# Shaping a minibinder against profilin

The target is profilin from Parabasalia.

Target sequence: MSWTQFIDLLGTNITSAGIFRFDGESLAATKDFSITPEETVKLLDMYNKGSAFLSETFTFKGVEYSILRADSENIQMRYHSAGLMVSKCKSCFIFAYHTDRVQAQNCYEAVVHVANILRSYGY

Starting minibinder: SREREEALRQLRELKRMQQERARRMEEKLREAEENGSDEEELSELRASIAQYKRAMAAFLASFEREIQ

In silico complex, binder last:
């Protein structure tokens, strides 16, 4: 099994995506998709804050995203018609970006599905 | 043998997850057809479902080989 097989399961419901360790190390990613250590620390800190999401934003590659919804596992964010979707597993997280060509709900569902597969492996 | 039993349980769970997601994707396609979505939208939905099924089949086949 390779990490890229999990990315393949996301299909056309993402524009870019990756699976990262909690230090930001890429296990697999679509072309040119990465997260910096600084971005990773801030993202994981958002999970530690619990439900304090309404006043939070997350800056990724210089773009500031608003939080649409969040729970202990999933954070969905938006900038205009583009978005980010993150699902945190036991030892890694799936992080996806979509343009306005992809519906946010479809991206959300695809990421959650693959994350549940990762969780069933114990990741 | 305990490890093999656990792998077989995992395989059954993965198949259940695949079946449920495929069902929901097919349901969205059916709803789009009933709502009169244009052929470009229907074509994209059908392609998305086909791509998912291919990717999941390859994933499951890889998992099954590792059980051997």
């Amino acid at each position: 099994m390779s990490w890229t097989q999990f990315i393949d399961l996301l299909g056309t419901n993402i524009t870019s995506a990756g699976i990262f360790r909690f230090d930001g190390e890429s296990l697999a990613a679509t072309k040119d998709f990465s997260i910096t250590p600084e971005e990773t620390v801030k993202l994981l800190d958002m999970y530690n804050k619990g439900s304090a999401f309404l006043s939070e934003t997350f800056t990724f590659k210089g773009v500031e995203y608003s939080i649409l919804r969040a729970d202990s596992e999933n954070i969905q964010m938006r900038y205009h018609s583009a978005g980010l979707m993150v699902s945190k597993c036991k030892s890694c997280f799936i992080f996806a970006y979509h343009t306005d060509r992809v519906q946010a709900q479809n991206c959300y569902e695809a990421v959650v599905h693959v994350a549940n597969i990762l969780r069933s492996y114990g990741y | 043998s305990r490890e093999r039993e656990e792998a077989l349980r995992q395989l059954r769970e993965l198949k259940r997850m695949q079946q449920e997601r495929a069902r929901r994707m097919e349901e969205k396609l059916r709803e789009a057809e009933e709502n009169g979505s244009d052929e470009e939208e229907l074509s994209e939905l059908r392609a998305s479902i086909a791509q998912y099924k291919r990717a999941m089949a390859a994933f499951l086949a890889s998992f099954e080989r590792e059980i051997q």

All structures here are computed rather than measured, so every effect on binding is a prediction too.

## Helix 2 and the target's N-terminal region

Problem: The starting design is the first template, the best design so far on which each candidate is built. Its S48, in helix 2, hydrogen-bonds to the target's loop residue T12. What does S48→H do?

Solution: Predicted affinity decreases sharply, and the candidate has no reliable placement on the target. A histidine ring may be too bulky where serine's small hydroxyl meets the loop. S48 stays.

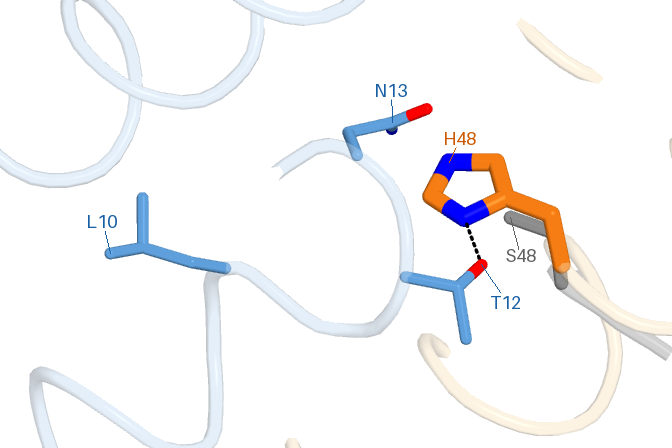
S48→H near the target's L10, T12 and N13, with the old side chain gray, the new one orange and target residues blue. Throughout, dashed lines are the polar contacts of just the one model drawn; the discussion ignores those that don't recur across predictions.

Problem: The binder's neighbouring I49 has no consistent contact with the target. Does I49→V matter?

Solution: The modelled interaction gets weaker, and the binding arrangement becomes uncertain. Contacts do not explain this, though isoleucine's extra carbon may support the binder's own fold. The template is unchanged.

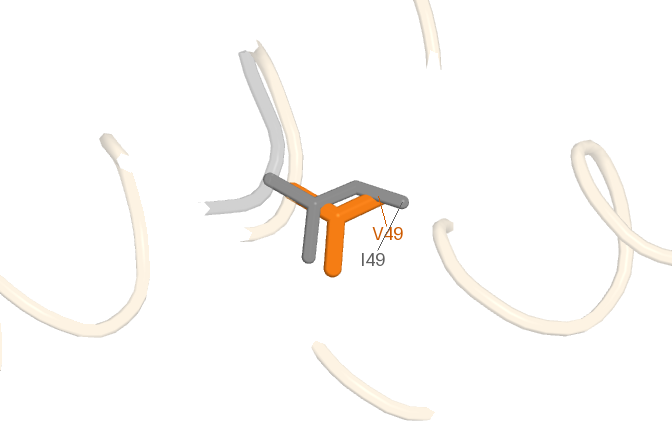
I49→V, with no target residue close enough to draw.

Problem: In binder helix 1, L14 rests against the target's I117 and Y121. In helix 2, E66 lies against the target's M1 and hydrogen-bonds to its backbone. What follows from L14→M with E66→A?

Solution: A large decrease in predicted affinity follows, leaving no dependable model of the complex. Flexible methionine may fit the nonpolar patch poorly, and alanine has less reach, but their effects cannot be separated. Neither is kept.

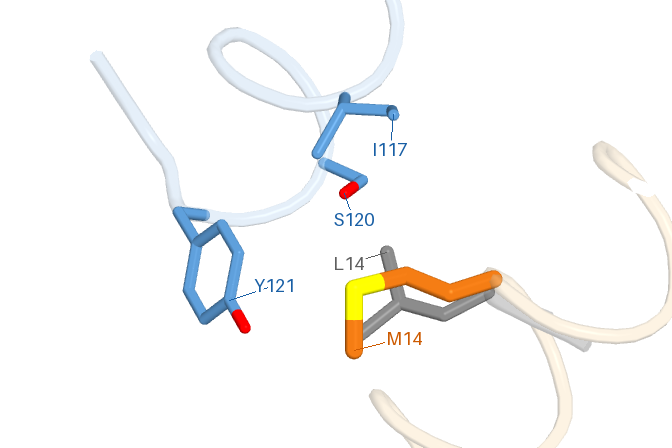
L14→M beside the target's I117, S120 and Y121.

Problem: On binder helix 2, Q51 hydrogen-bonds to the backbone of the target's D8, and A55 sits against the target's L9. How does Q51→Y with A55→E fare?

Solution: The modelled interaction gets much weaker, and the pair is dropped. With no trustworthy placement to inspect, one inference is that glutamate crowds the target's L9 and brings negative charge near its D8.

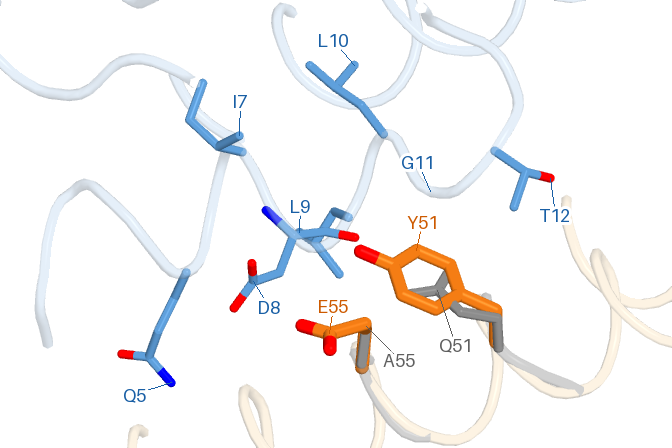
Q51→Y and A55→E laid onto the template's pose, with the target's Q5, I7, D8, L9, L10, G11 and T12.

## In and around the nonpolar core

Problem: Neither L11 in binder helix 1 nor S37 in the connecting loop holds a contact with the target. What happens with L11→F and S37→A?

Solution: Predicted affinity decreases, so the template stands. The new residues make no lasting contacts either, and the interface offers no explanation. Serine may help shape the turn between the helices.

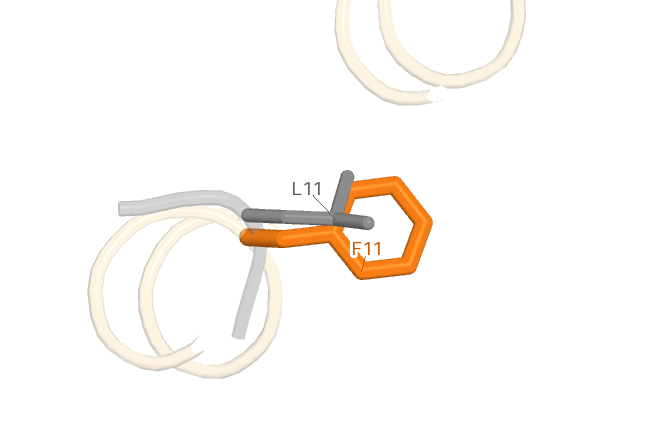
L11→F, with no target residue within drawing distance.

Problem: Q18, in binder helix 1, only grazes the target's H113. What is the effect of Q18→S?

Solution: Predicted affinity increases greatly, and this candidate becomes the template. S18 also just grazes the target's H113. Elsewhere, the binder's S62 gains packing against the target's M1, while its Q10 loses packing against the target's S120. These shifts hardly explain so large a gain, though a shorter side chain may let the helices settle better.

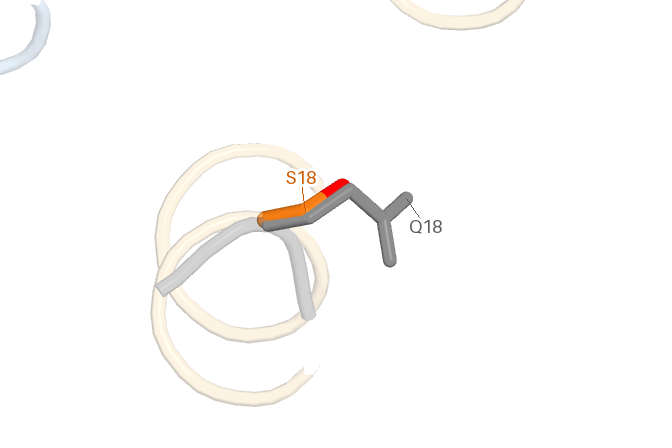
Q18→S, with no target residue near enough to show.

Problem: In binder helix 2, S48 still hydrogen-bonds to the target's T12, and A55 now nestles against the target's D8 and L9. What do S48→E and A55→S do together?

Solution: They make the modelled interaction far weaker and are discarded. The binder's position is no longer well defined. As with histidine, a larger residue at 48 may crowd the target's loop, while a hydroxyl at 55 may suit the nonpolar contact poorly.

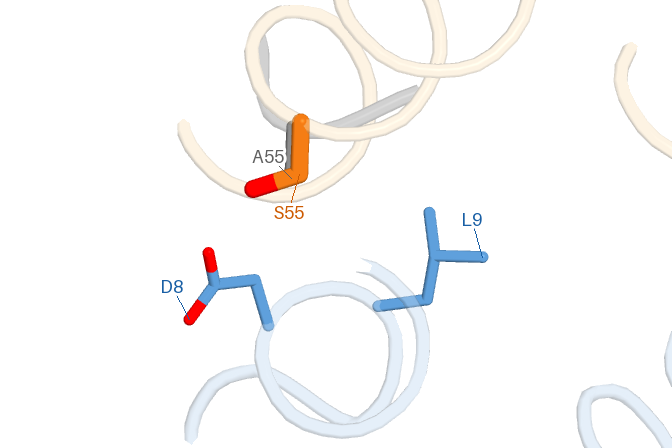
A55→S next to the target's D8 and L9.

Problem: The binder's L14 covers the target's I117 and Y121, while E41, early in helix 2, brushes the target's Q103. What comes of L14→Q with E41→R?

Solution: Predicted affinity decreases steeply, and no convincing complex emerges. The likelier cause is a polar amide on a hydrophobic patch, although this pair alone cannot establish that. Both original residues remain.

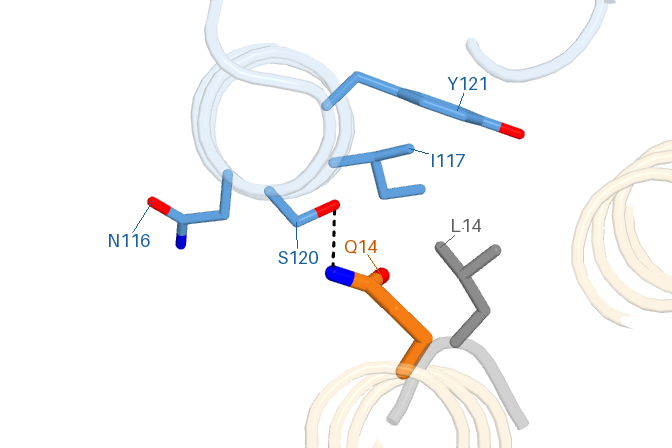
L14→Q among the target's N116, I117, S120 and Y121.

Problem: M56 in binder helix 2 presses on the target's L9, and the binder's E66 holds the target's M1 through packing and a backbone hydrogen bond. How about M56→E with E66→S?

Solution: The modelled interaction becomes much weaker, with no settled binding geometry. Burying a carboxylate against leucine is probably costly, and shortening residue 66 may contribute. Neither replacement carries forward.

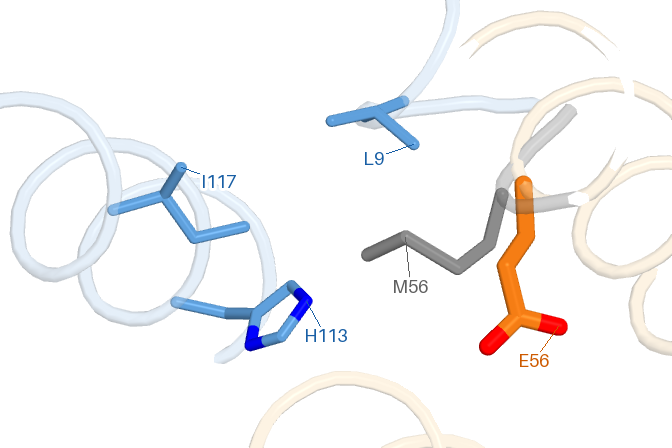
M56→E with the target's L9, H113 and I117.

## Along the target's C-terminal helix

Problem: In binder helix 1, L14 meets the target's I117 and Y121, and R21 lies across the target's A110 and H113. What results from L14→V with R21→Y?

Solution: The modelled interaction gets stronger, and both enter the template. V14 lightly touches the target's I117, S120 and Y121, while Y21 spreads over the target's E109, A110 and H113. The binder's S62 loses its packing with the target's M1. Valine keeps its site nonpolar and the ring covers more of the helix, so either could contribute.

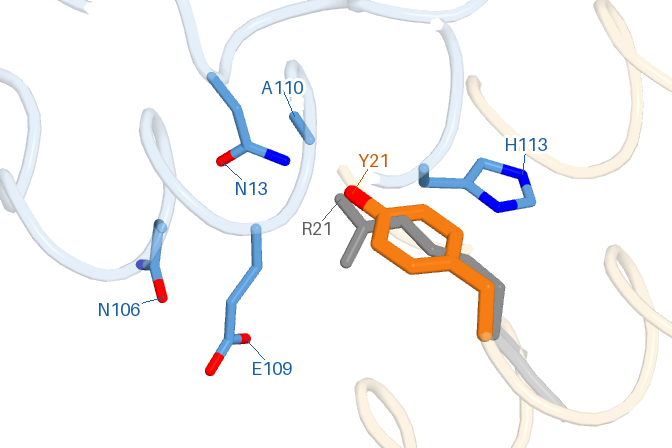
R21→Y facing the target's N13, N106, E109, A110 and H113.

Problem: The binder's Y21 covers the target's E109, A110 and H113. Its F59, in helix 2, sits among the target's M1, Q5, F6, L9, I117 and Y121. What do Y21→A and F59→Y bring?

Solution: They bring a large decrease in predicted affinity and are not adopted. The binder cannot be placed with confidence. An added hydroxyl at 59 plausibly disrupts a snug, mostly nonpolar pocket, though the ring at 21 is lost at the same time.

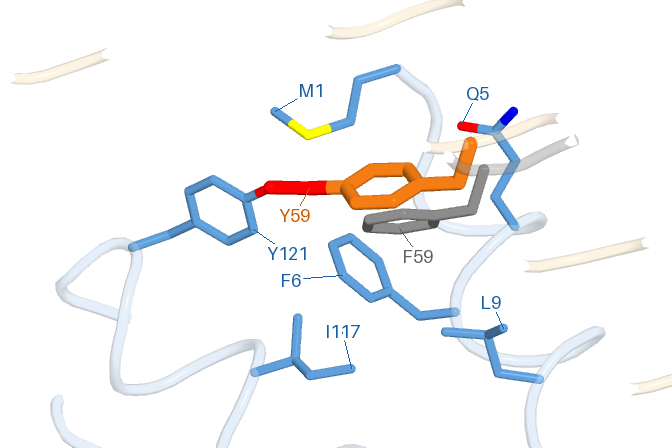
F59→Y amid the target's M1, Q5, F6, L9, I117 and Y121.

Problem: In the current template, E41 of helix 2 has no persistent target contact. What does the charge reversal E41→R do alone?

Solution: Predicted affinity is about the same, and E41 stays. Arginine only skims the target's Q103 and N106, probably remaining mostly in solvent. This points to L14→Q as the costly half of the earlier pair, although the template has since changed.

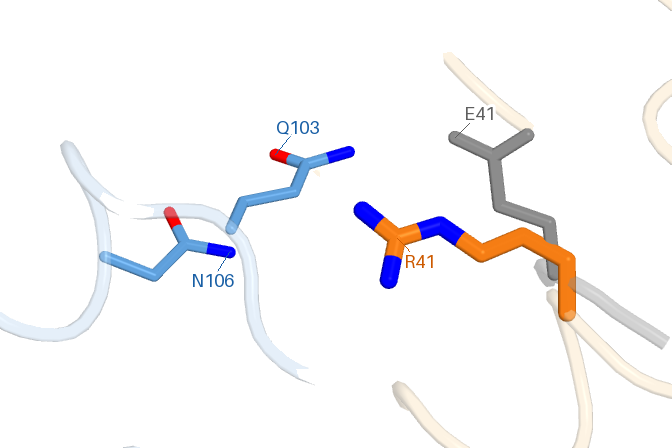
E41→R near the target's Q103 and N106.

## The corner at the target's Y121

Problem: Q10 in binder helix 1 hydrogen-bonds to the backbone of the target's S120 and leans on the target's Y121. F63 in helix 2 contacts the target's M1 and Y121. How does Q10→V with F63→A compare?

Solution: Predicted affinity increases, making this the new template. V10 fits against the target's S120 and Y121. That tyrosine has only faint contact with the binder's A63 but now packs with its V14. Trimming the two side chains may let the valines close around the ring, though neither replacement can be credited alone.

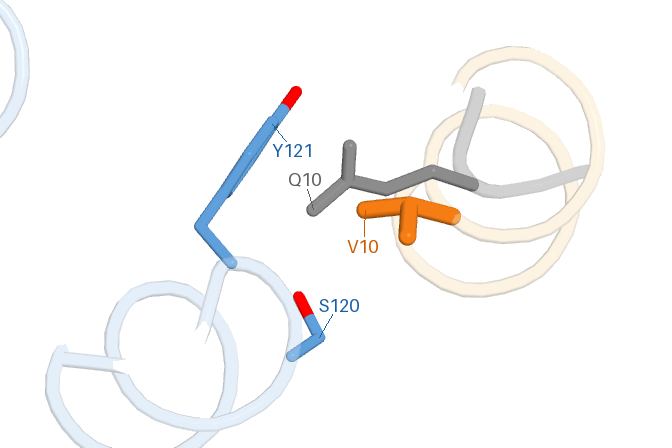
Q10→V beside the target's S120 and Y121.

Problem: L11 in binder helix 1 now just reaches the target's Y121. What happens with L11→F by itself?

Solution: The modelled interaction is essentially unchanged, and L11 is retained. F11 finds no stable target contact, probably because it points away, while the binder's A63 gains contact with the target's M1. This hints that S37→A mattered more in the earlier pairing, on a different template.

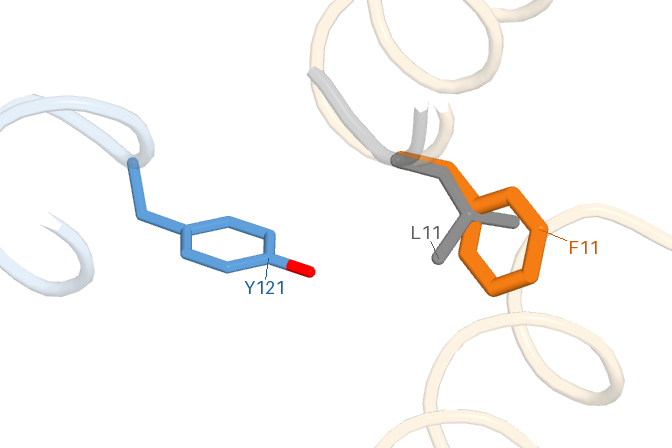
L11→F with the target's Y121.

## The middle of helix 1 and the interface rim

Problem: M17 in binder helix 1 lies against the target's N116 and I117, and Q51 in helix 2 brushes the target's G11 and T12. What is the result of M17→Q with Q51→Y?

Solution: Predicted affinity holds about level, so the template is kept. Q17 contacts the target's N116 and hydrogen-bonds to its S120, while Y51 rests on the target's G11. These additions may offset the lost packing against the target's I117.

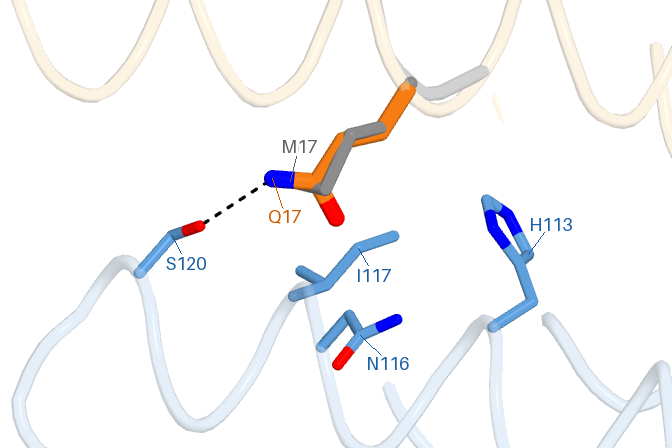
M17→Q near the target's H113, N116, I117 and S120.

Problem: The binder's M17 therefore still meets the target's N116 and I117. How does M17→F fare?

Solution: There is little change in the modelled interaction, and M17 remains. The ring packs against only the target's N116, and the binder's E13 gains a hydrogen bond to the target's S120. Position 17 appears open enough to accept varied side chains.

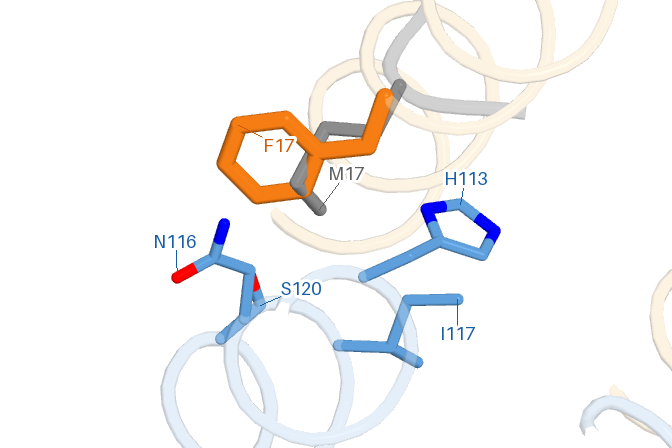
M17→F alongside the target's H113, N116, I117 and S120.

Problem: The binder's Y21 spans the target's E109, A110 and H113, while its Q51 lightly meets the target's G11 and T12. What follows from Y21→A with Q51→E?

Solution: Predicted affinity barely moves, and the template stays. A21 still contacts the target's H113, and E51 grazes the target's G11. The ring at 21 seems dispensable here, which strengthens the suspicion that F59→Y drove the earlier large decrease.

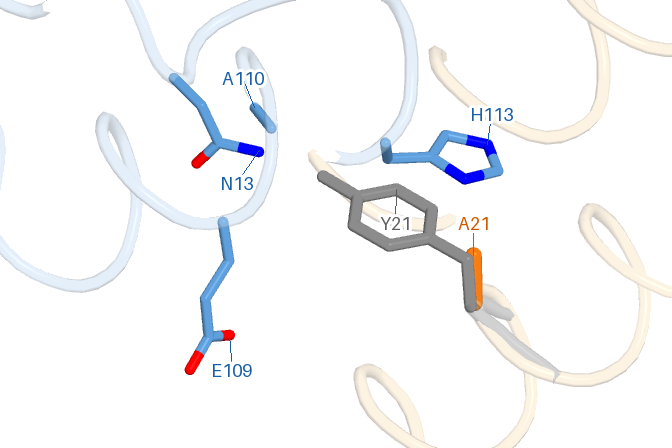
Y21→A opposite the target's N13, E109, A110 and H113.

Problem: R24 in binder helix 1 has marginal contact with the target's E109. The binder's E66 retains its packing and hydrogen bond with the target's M1. What do R24→E and E66→Y do?

Solution: The modelled interaction stays about as strong, and neither is taken up. E24 has no regular target contact, and Y66 only brushes the target's M1. The hydrogen bond from 66 thus seems optional, suggesting that the earlier candidates altering E66 suffered mainly at 14 and 56.

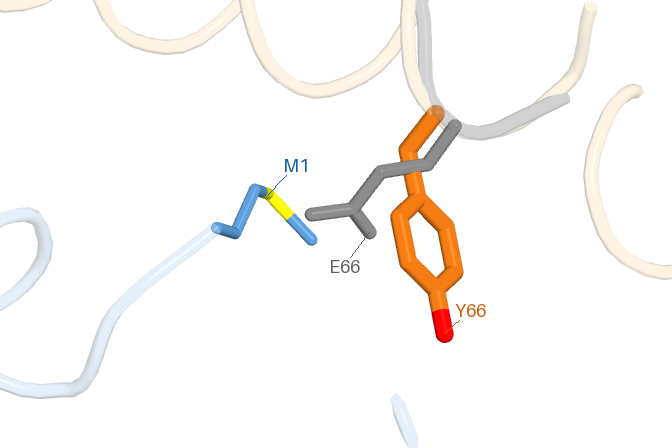
E66→Y next to the target's M1.

Problem: In binder helix 1, Y21 lies over the target's E109, A110 and H113, and R24 skims that same glutamate. What is the effect of Y21→I with R24→P?

Solution: Predicted affinity decreases, and the pair is set aside. I21 packs only with the target's H113, and P24 makes no sustained contact. The binder's K28 loses its hydrogen bond to the target's N106 and its salt bridge with the target's E109, while the backbone of binder A58 gains a hydrogen bond to the target's Q5. Proline lacks the backbone NH that a helix needs, so it may distort helix 1 and displace K28.

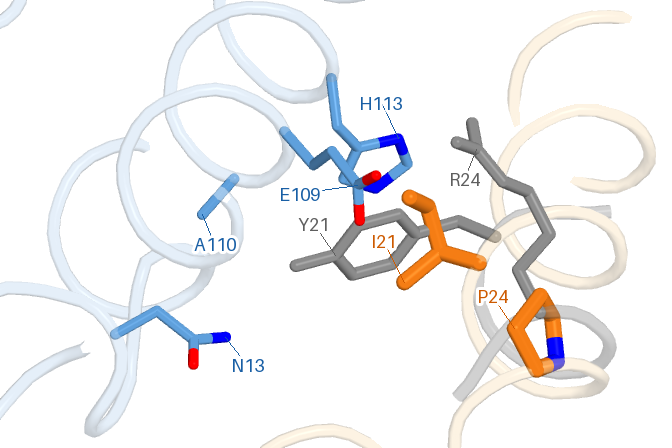
Y21→I and R24→P with the target's N13, E109, A110 and H113.

## The whole interface

The best design overall carries Q10→V, L14→V, Q18→S, R21→Y and F63→A. Its modelled interaction is far stronger than that of the starting design, and its interface is predicted with confidence.

Final sequence: SREREEALRVLREVKRMSQEYARRMEEKLREAEENGSDEEELSELRASIAQYKRAMAAFLASAEREIQ

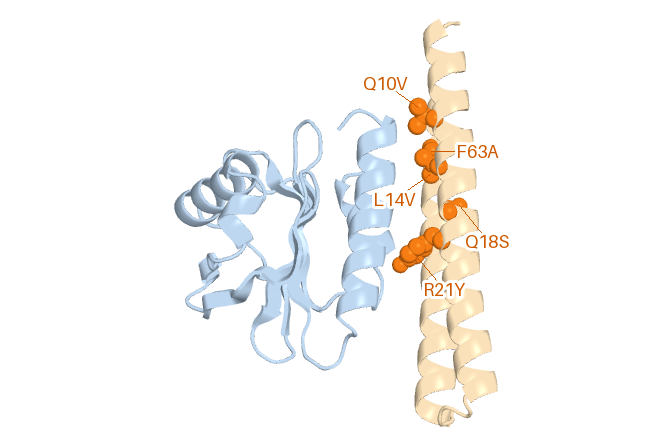
The final complex, with the target pale blue, the binder pale orange and side chains that differ from the start as orange spheres.

The predictions favor a binder that covers the target's L9, I117 and Y121 with closely fitting nonpolar side chains. On binder helix 2, that means phenylalanine at 59, small alanine at 55 and hydrophobic methionine at 56. Around the target's Y121, they favor valines at binder positions 10 and 14 combined with alanine at 63.

Polar contacts frame this core in the model. The binder's S48 hydrogen-bonds to the target's T12, its Y52 to the target's H113, and its K28 pairs with the target's N106 and E109, although Y52 and K28 are never replaced. Serine at binder position 18 gives the clearest predicted gain from a single replacement despite scant contact. Binder positions 11, 17, 21, 41, 51 and 66 appear more forgiving.

The predictions argue against bulk at binder position 48 and against shortening I49. With less certainty, because the replacements come in pairs, they also disfavor polar or charged side chains at 14, 55 and 56, a hydroxyl on the ring at 59, alanine at loop position 37, and proline within helix 1.